# Side-chain changes in a nanobody against ribonuclease P protein

The target is the ribonuclease P protein component from Chloroflexota.

Target sequence: MHRDLRLRKNSDFQRVRQAGKSVANQLLVLVHAANAEGQSRFGFAVGKKLGGAVERNKIKRRLREQVRLHLRANRLRGGVDVIIIARPGARGTDHNALTRALDDLIRRAGLWQGEKG

Starting nanobody, numbered sequentially rather than by an antibody scheme: DVQLVESGGGLVQAGGSLRLSCAASGFTFSKYSMYWGRQAPGKGREWVSGIFAYRGATAYASSVKGRFTISRDNAKNTLYLQMNNLKPEDTALYYCVKNKKVINLDNPDDDNNFYWGQGTQVTVSS

Folding the sequences together gives this model.
Amino acid sequence: MHRDLRLRKNSDFQRVRQAGKSVANQLLVLVHAANAEGQSRFGFAVGKKLGGAVERNKIKRRLREQVRLHLRANRLRGGVDVIIIARPGARGTDHNALTRALDDLIRRAGLWQGEKG
Amino acid sequence: DVQLVESGGGLVQAGGSLRLSCAASGFTFSKYSMYWGRQAPGKGREWVSGIFAYRGATAYASSVKGRFTISRDNAKNTLYLQMNNLKPEDTALYYCVKNKKVINLDNPDDDNNFYWGQGTQVTVSS
Repeated sequence: MHRDLRLRKNSDFQRVRQAGKSVANQLLVLVHAANAEGQSRFGFAVGKKLGGAVERNKIKRRLREQVRLHLRANRLRGGVDVIIIARPGARGTDHNALTRALDDLIRRAGLWQGEKG
Repeated sequence: DVQLVESGGGLVQAGGSLRLSCAASGFTFSKYSMYWGRQAPGKGREWVSGIFAYRGATAYASSVKGRFTISRDNAKNTLYLQMNNLKPEDTALYYCVKNKKVINLDNPDDDNNFYWGQGTQVTVSS
């Protein structure tokens, strides 16, 4: 069973952008809002200044893969819609830096399984 | 109030080194990712280096990787940038930078998403 849950509808993206809470570092912004779905859903966006379509899609795929790994390992709590937005600083960063940037924001947003106590 | 005060800039010959410091106050320093940015004459601000709050991981712009080292001392609320093998292209006003709590998601790299220090001038002569 594939546990990679995607936030795809434009209306859901807009709801999370408007009503959600954000945390940020130099590479990423993470926005999150509670949902009524039970399971957490993940959307990915890349700022226009980051680069062309090839570069933007490459960054999205790297972020998707990290979220998939966390979901497969059951590390992420449910009930939250999340958008992960790549900043221009993410262009050309190595895999470990991007992974650590994402994990930094997951922790600061309280999205690890069991952290909300 | 958030305060970011940079120091350590100056005039140095190409190939030389400088160490910048940023004294931070008005927030819990250890809980925030911190950054260095710079602005060369007649150009926009650009990202240089960052250090994350969680586990202290670092990242660098490609133009400075291998030459600059970012670090932090959470006990002293101080951010550092060690700059080696300086080039004339590194001439700029260097800023200590922190994200604001609320981010404009339509333009996440807008200067208004950040607190900026006053800057410290680095001038590299050829």

All structures and binding outcomes here are computed predictions, not measurements.

## Trial 1

What happens when Y35W puts a larger aromatic ring in the binder's CDR1?

Result: Predicted binding is improved, and this design becomes the parent, the running best on which changes are made. Tryptophan lies against target N25 and Q26, as tyrosine does, but gives up the hydrogen bond to the Q26 backbone. Binder N99 gains one to the backbone of target A24, so the benefit may come from how neighbouring residues settle.

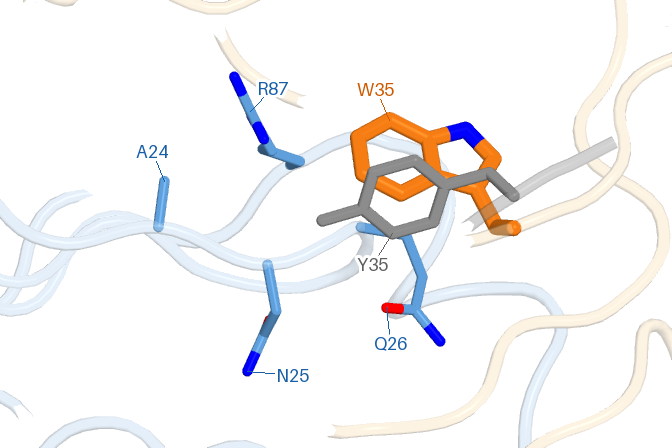
Y35W beside target A24, N25, Q26 and R87, with the old side chain gray, the new one orange and target residues blue. These views use one predicted model apiece and draw its polar contacts as dashes; the text goes by what most predictions agree on, which may be fewer bonds.

## Trial 2

How does A53L, a longer hydrophobic side chain in CDR2, fare?

Result: It comes out ahead in the prediction and is kept. Alanine only grazes target D104 and R108, whereas leucine rests on R108 and hydrogen-bonds to D104 through its own backbone. Arginine has a hydrocarbon stalk beneath its charged tip, which plausibly suits leucine. Binder Y54 also gains contact with target D103.

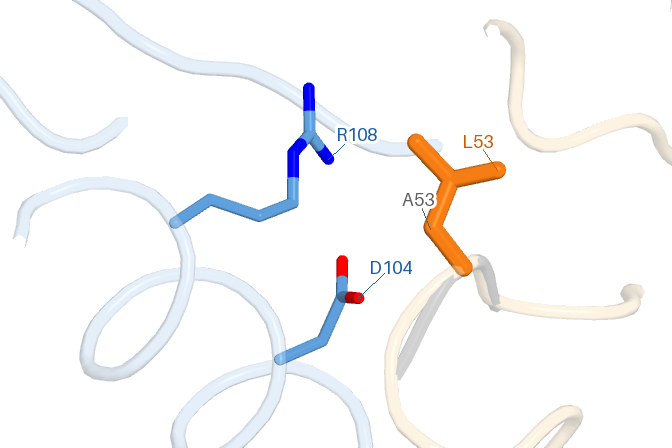
A53L with target D104 and R108.

## Trial 3

What follows from changing CDR1 and CDR2 together with S33N/W35Y/L53P/A57G?

Result: Predicted binding is greatly reduced, and the parent stays. In the parent, binder S33 and W35 engage target Q26, binder L53 meets target D104 and R108, and binder A57 touches target R100. The variant cannot be placed reliably. Proline lacks a backbone NH and might disrupt the bond to D104, but no single change can be blamed.

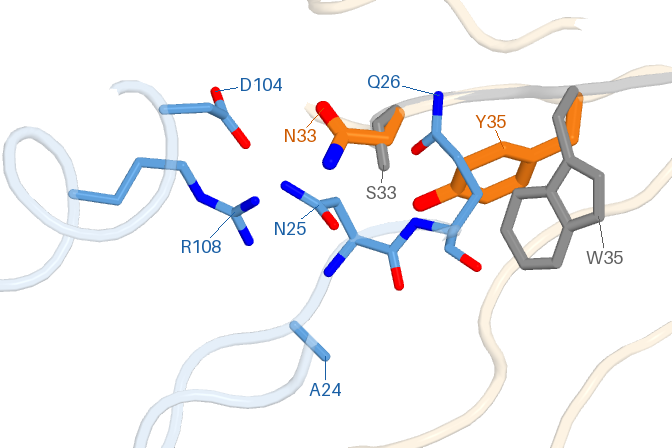
S33N/W35Y overlaid on the parent's pose, near target N25, Q26, D104 and R108.

## Trial 4

N99D adds a negative charge to CDR3 with little change in shape. Which way does the prediction move?

Result: The variant comes out behind and is set aside. The hydrogen bond to target R87 becomes a salt bridge, but binder S33 switches from target Q26 to D104 and R108, and binder S62 loses its bond to the backbone of target G92. In this parent, the rearrangement may cost more than the charge pair returns.

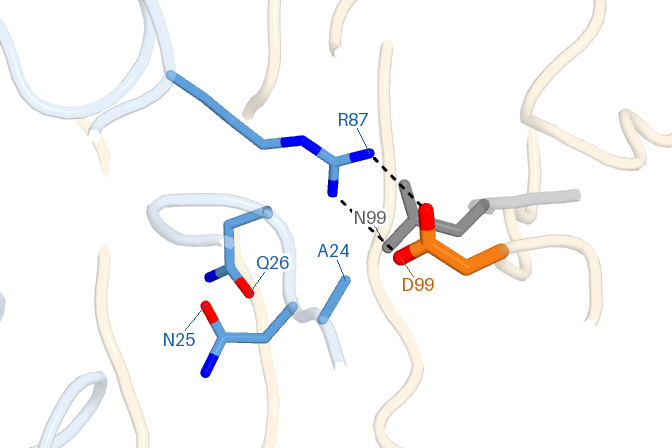
N99D among target A24, N25, Q26 and R87.

## Trial 5

What if F114I replaces a CDR3 ring with a branched aliphatic side chain?

Result: The change is predicted to be strongly deleterious and is not kept. Binder F114 lies against target R87 in the parent, while the variant has no dependable bound arrangement. A flat ring can pack well against arginine, and this particular parent may rely on that support.

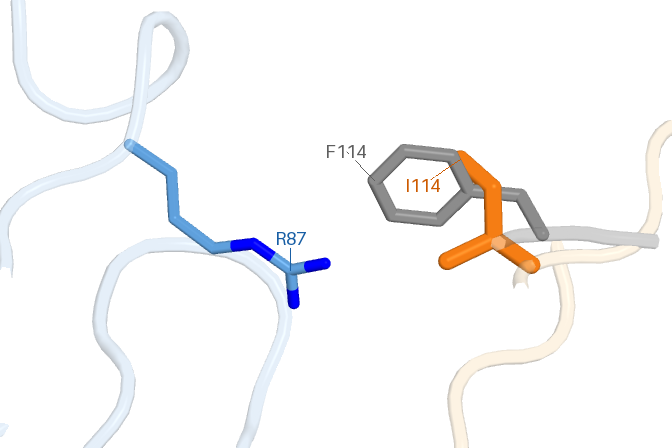
F114I superimposed on the parent's pose beside target R87.

## Trial 6

How do the two CDR3 changes behave together, as N99D/F114I?

Result: Predicted binding is reduced, so the parent stands. Binder D99 forms a salt bridge with target R87, but I114 hardly reaches that arginine. Binder P108 loses its backbone bond to R87 while gaining contact with target I85. The loss is milder than with F114I alone, suggesting that the salt bridge partly compensates.

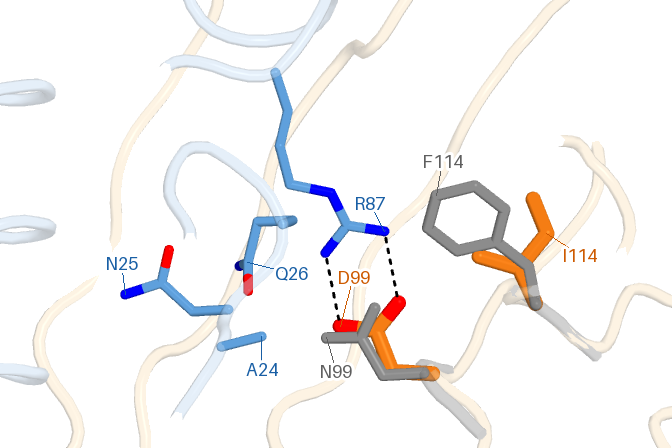
N99D/F114I with target A24, N25, Q26 and R87.

## Trial 7

What does L53N, a polar side chain of similar size, do in CDR2?

Result: It falls behind in the prediction, and leucine stays. Asparagine preserves the backbone hydrogen bond to target D104 but loses the packing against target R108, and binder S33 lets go of target Q26. The backbone bond alone therefore seems insufficient to account for leucine's advantage.

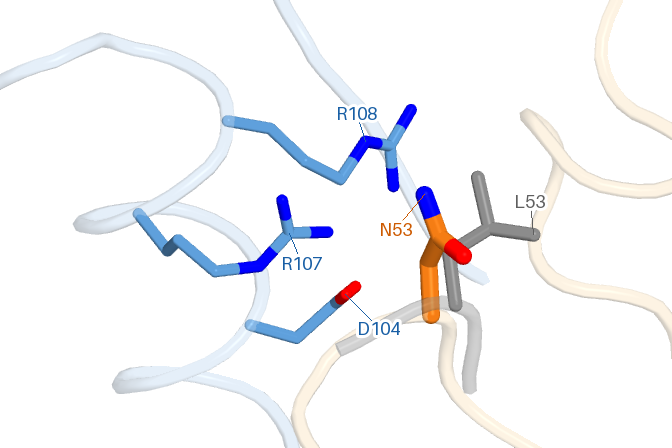
L53N near target D104, R107 and R108.

## Trial 8

G50D/Y54H/D109I/F114H alters both CDR2 and CDR3. What should we expect?

Result: Predicted binding drops sharply, and none of the changes is kept. In the parent, binder G50 skims target Q26, binder Y54 covers target D103, D104 and R107, and binder D109 and F114 meet target P88 and R87, respectively. With no trustworthy model of the variant complex, contacts cannot tell us which change matters.

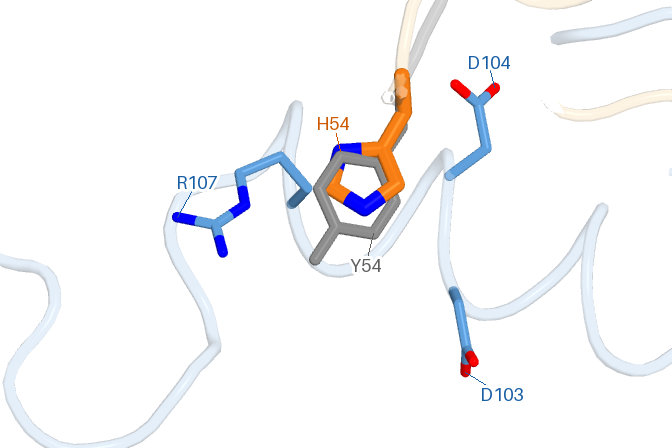
Y54H placed on the parent's pose with target D103, D104 and R107.

## Trial 9

Where does I51H, a more polar residue in CDR2, leave the design?

Result: Predicted binding is essentially unchanged, and the parent is retained. Isoleucine only brushes target Q26, and histidine makes no lasting target contact. Elsewhere, binder S33 trades target Q26 for R108, and contacts with target G89 and G92 are lost, with little apparent net effect.

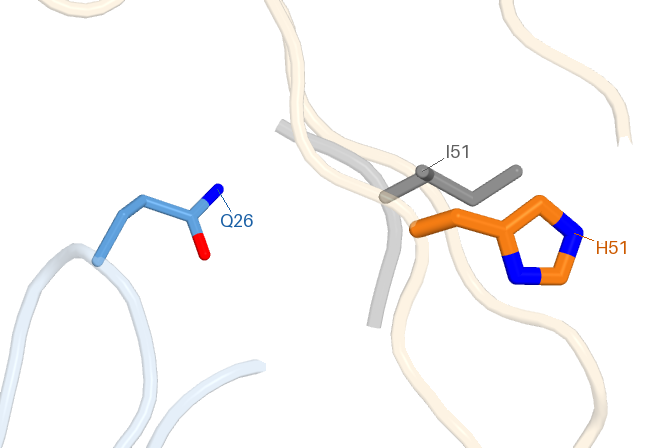
I51H beside target Q26.

## Trial 10

What comes of Y32N/W35A/G50Q/F114I, which spans all three CDRs?

Result: The combination is predicted to be beneficial and becomes the parent. Binder Q50 hydrogen-bonds to the backbone of target Q26, while A35 still touches that glutamine and binder V97 and N99 gain contacts with it. Binder S33 and F52 lose theirs. Binder N32 has no stable target contact, and I114 only grazes target Q26 and R87.

Shrinking binder position 35 may make room for Q50, although no change can be credited alone. Notice that F114I, strongly deleterious by itself in the prediction, is accommodated in this company.

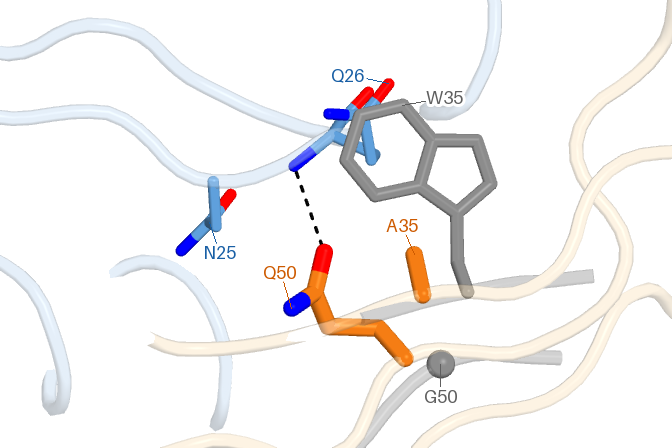
W35A/G50Q with target N25 and Q26.

## Trial 11

How does the design respond when L105Y brings a ring and a hydroxyl to CDR3?

Result: The change is predicted to be neutral, and leucine remains. Tyrosine keeps the contacts with target R17 and V31 and adds packing and a hydrogen bond to target S22. Binder N99, however, loses its bond to the backbone of target N25. The new bond may gain little because its polar groups must first give up water.

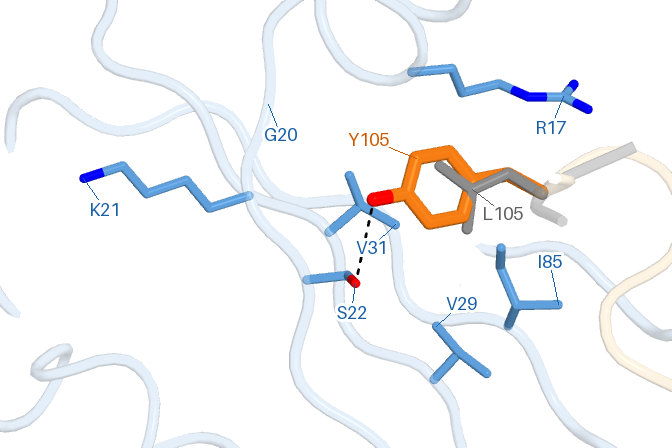
L105Y with target residues including R17, S22 and V31.

## Trial 12

Y54R exchanges a CDR2 aromatic for a positive charge. What is the effect?

Result: The variant comes out far behind in the prediction and is discarded. Tyrosine lies across target D103, D104, R107 and W112, whereas arginine retains only R107. The backbone bonds from binder positions 53 and 54 to target D104 both disappear, as does the contact of binder A57 with target R100. Despite its aspartates, this patch seems to favor a broad ring that seats the loop.

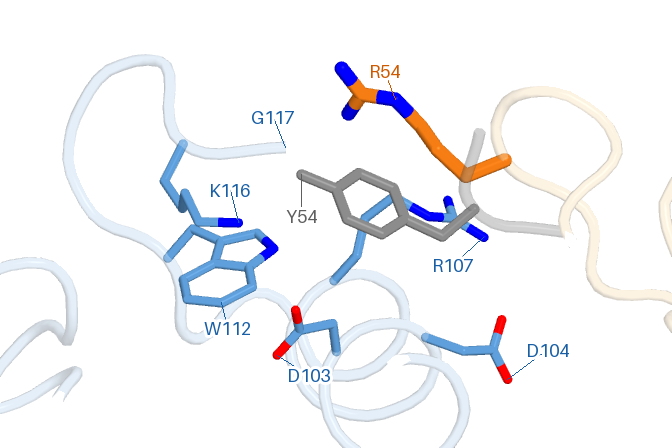
Y54R with target residues including D103, D104, R107 and W112.

## Trial 13

What does reversing a CDR3 charge with K101E do?

Result: Predicted binding stays about level, and the change is not adopted. Lysine makes only glancing contact with target S22, and glutamate has no steady partner. Charge probably matters little here because the side chain sits at the edge of the interface.

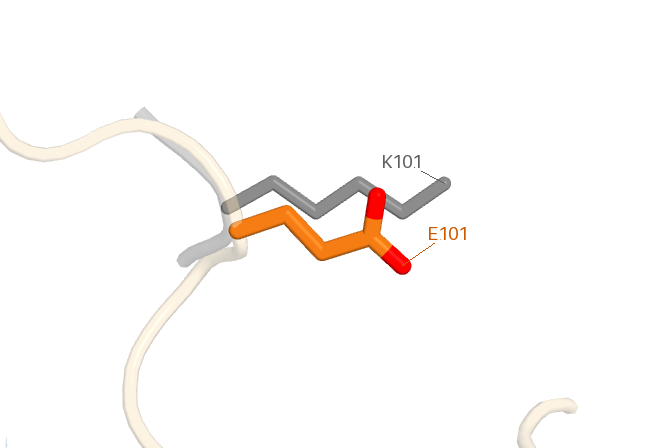
Close-up of K101E, with no target residue near enough to be drawn.

## Trial 14

How does the current parent take N99D/D106E, both in CDR3?

Result: Predicted binding is improved, and both changes are carried forward. Binder D99 gives up asparagine's bonds to the backbone of target A24 and N25, but packs against both, keeps the bond to target Q26 and forms a salt bridge with target R87. Binder position 106 has no persistent target contact before or after.

N99D comes out behind in trials 4 and 6, so the remodelled surroundings of target Q26 may now suit it. An indirect contribution from D106E cannot be excluded.

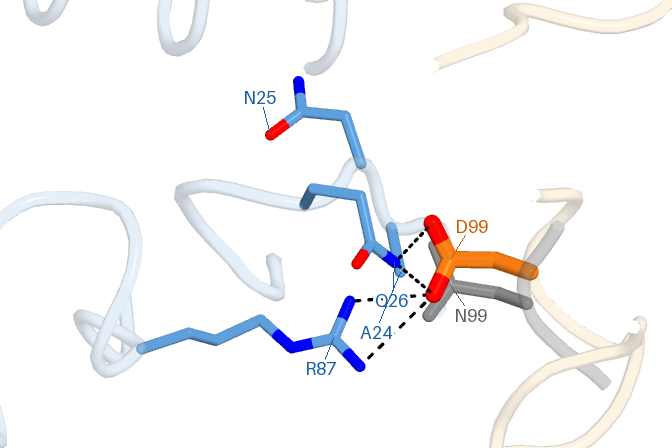
N99D surrounded by target A24, N25, Q26 and R87.

## Trial 15

What happens with A59E/L105F, an acid in CDR2 and an aromatic in CDR3?

Result: The pair is predicted to be highly deleterious, and the parent holds. In the parent, binder A59 sits against target A97, and binder L105 against target R17 and V31. The variant finds no convincing placement. Since position 105 tolerates tyrosine, crowding by glutamate at the alanine pair is a plausible cause, though it is not tested alone.

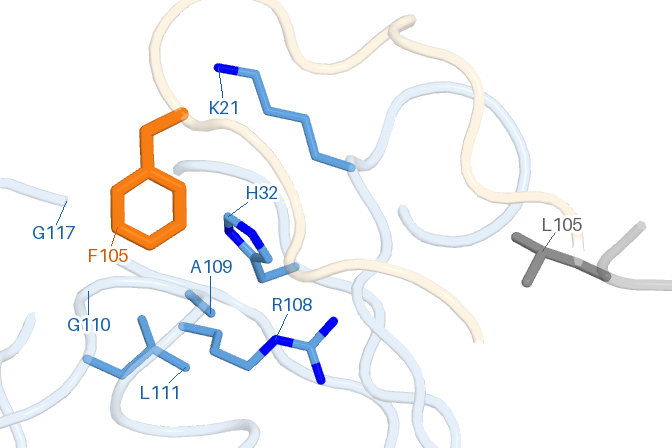
L105F overlaid on the parent's pose, with target residues including K21, H32 and L111.

## Trial 16

D99L/I103R removes one CDR3 charge and introduces another. How does it compare?

Result: Predicted binding is much reduced, and neither change is kept. The parent's D99 bonds to target Q26 and R87, and its I103 nestles against target A24 and V29. Leucine cannot make those polar bonds, and arginine would bring charge to a nonpolar patch. Either could matter, but the variant's placement is too uncertain to say.

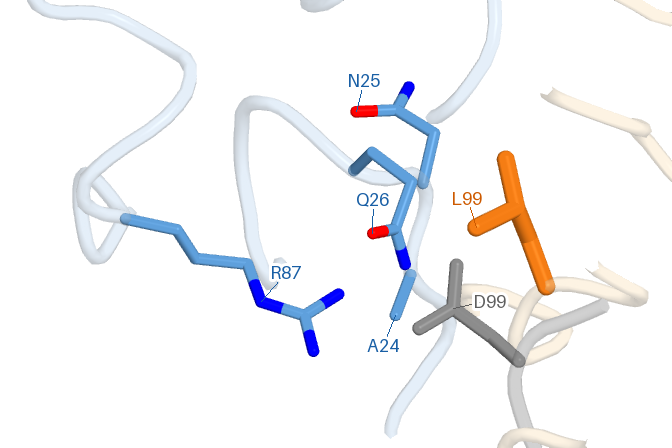
D99L set on the parent's pose among target A24, N25, Q26 and R87.

## Trial 17

What follows when V97I adds one carbon at the base of CDR3?

Result: The prediction is roughly a tie, so valine stays. Both side chains rest against target Q26, suggesting room for the extra carbon but little reward for it. Binder D109 loses contact with target K49 without an evident net penalty.

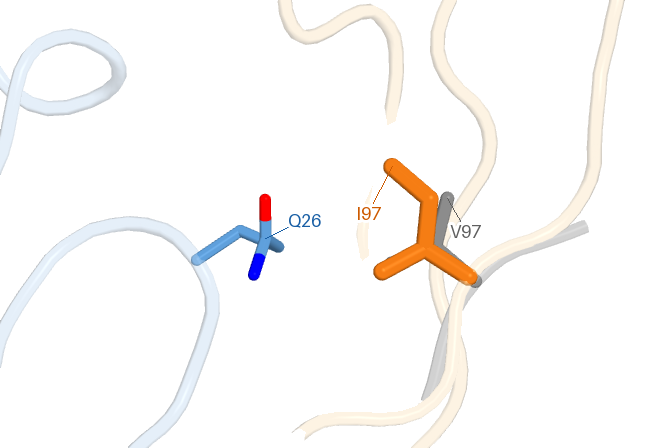
V97I next to target Q26.

## What the predictions favor

The best design is the one from trial 14, whose predicted binding is greatly improved over the start. It carries Y32N/Y35A/G50Q/A53L/N99D/D106E/F114I, and its interface is modelled with confidence.

Final sequence: DVQLVESGGGLVQAGGSLRLSCAASGFTFSKNSMAWGRQAPGKGREWVSQIFLYRGATAYASSVKGRFTISRDNAKNTLYLQMNNLKPEDTALYYCVKDKKVINLENPDDDNNIYWGQGTQVTVSS

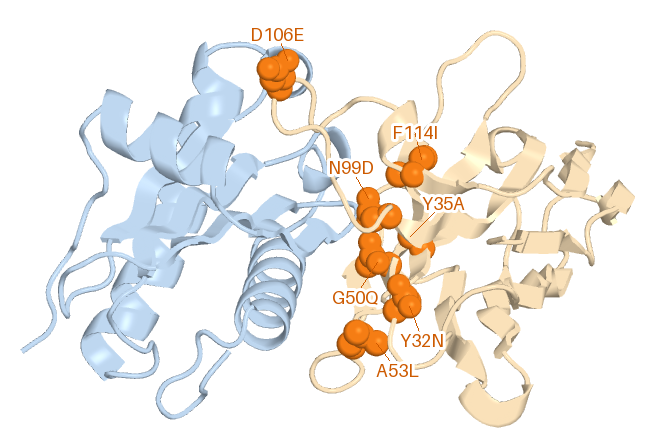
The whole final complex, with the target pale blue, the binder pale orange and side chains that differ from the start as orange spheres.

Along the target helix from R100 to R108, the predictions favor hydrophobic and aromatic side chains in CDR2. Binder F52, L53 and Y54 supply the packing, and the backbones of the latter two bond to target D104. Single changes give the clearest support for leucine at 53 and tyrosine at 54. Alongside, binder framework residues W47, S62 and K65 hold target loops through packing, hydrogen bonds and a salt bridge, though none is varied.

Around target Q26 and R87, the predictions favor a combination: a small binder residue at 35, glutamine at 50 to reach the target backbone, valine or isoleucine at 97, and aspartate at 99 to pair with the arginine. The choices at 35, 50 and 99 come out ahead only in company with other changes. Binder I103 and L105 add nonpolar cover over target A24, V29 and V31, with tyrosine tolerated at 105.

The predictions argue against asparagine at binder position 53 and arginine at 54 and, less certainly, against charge at 59 or 103 and a hydrophobe at 99. They also caution against judging a change by one new bond, or assuming that a change at 99 or 114 behaves alike in every setting.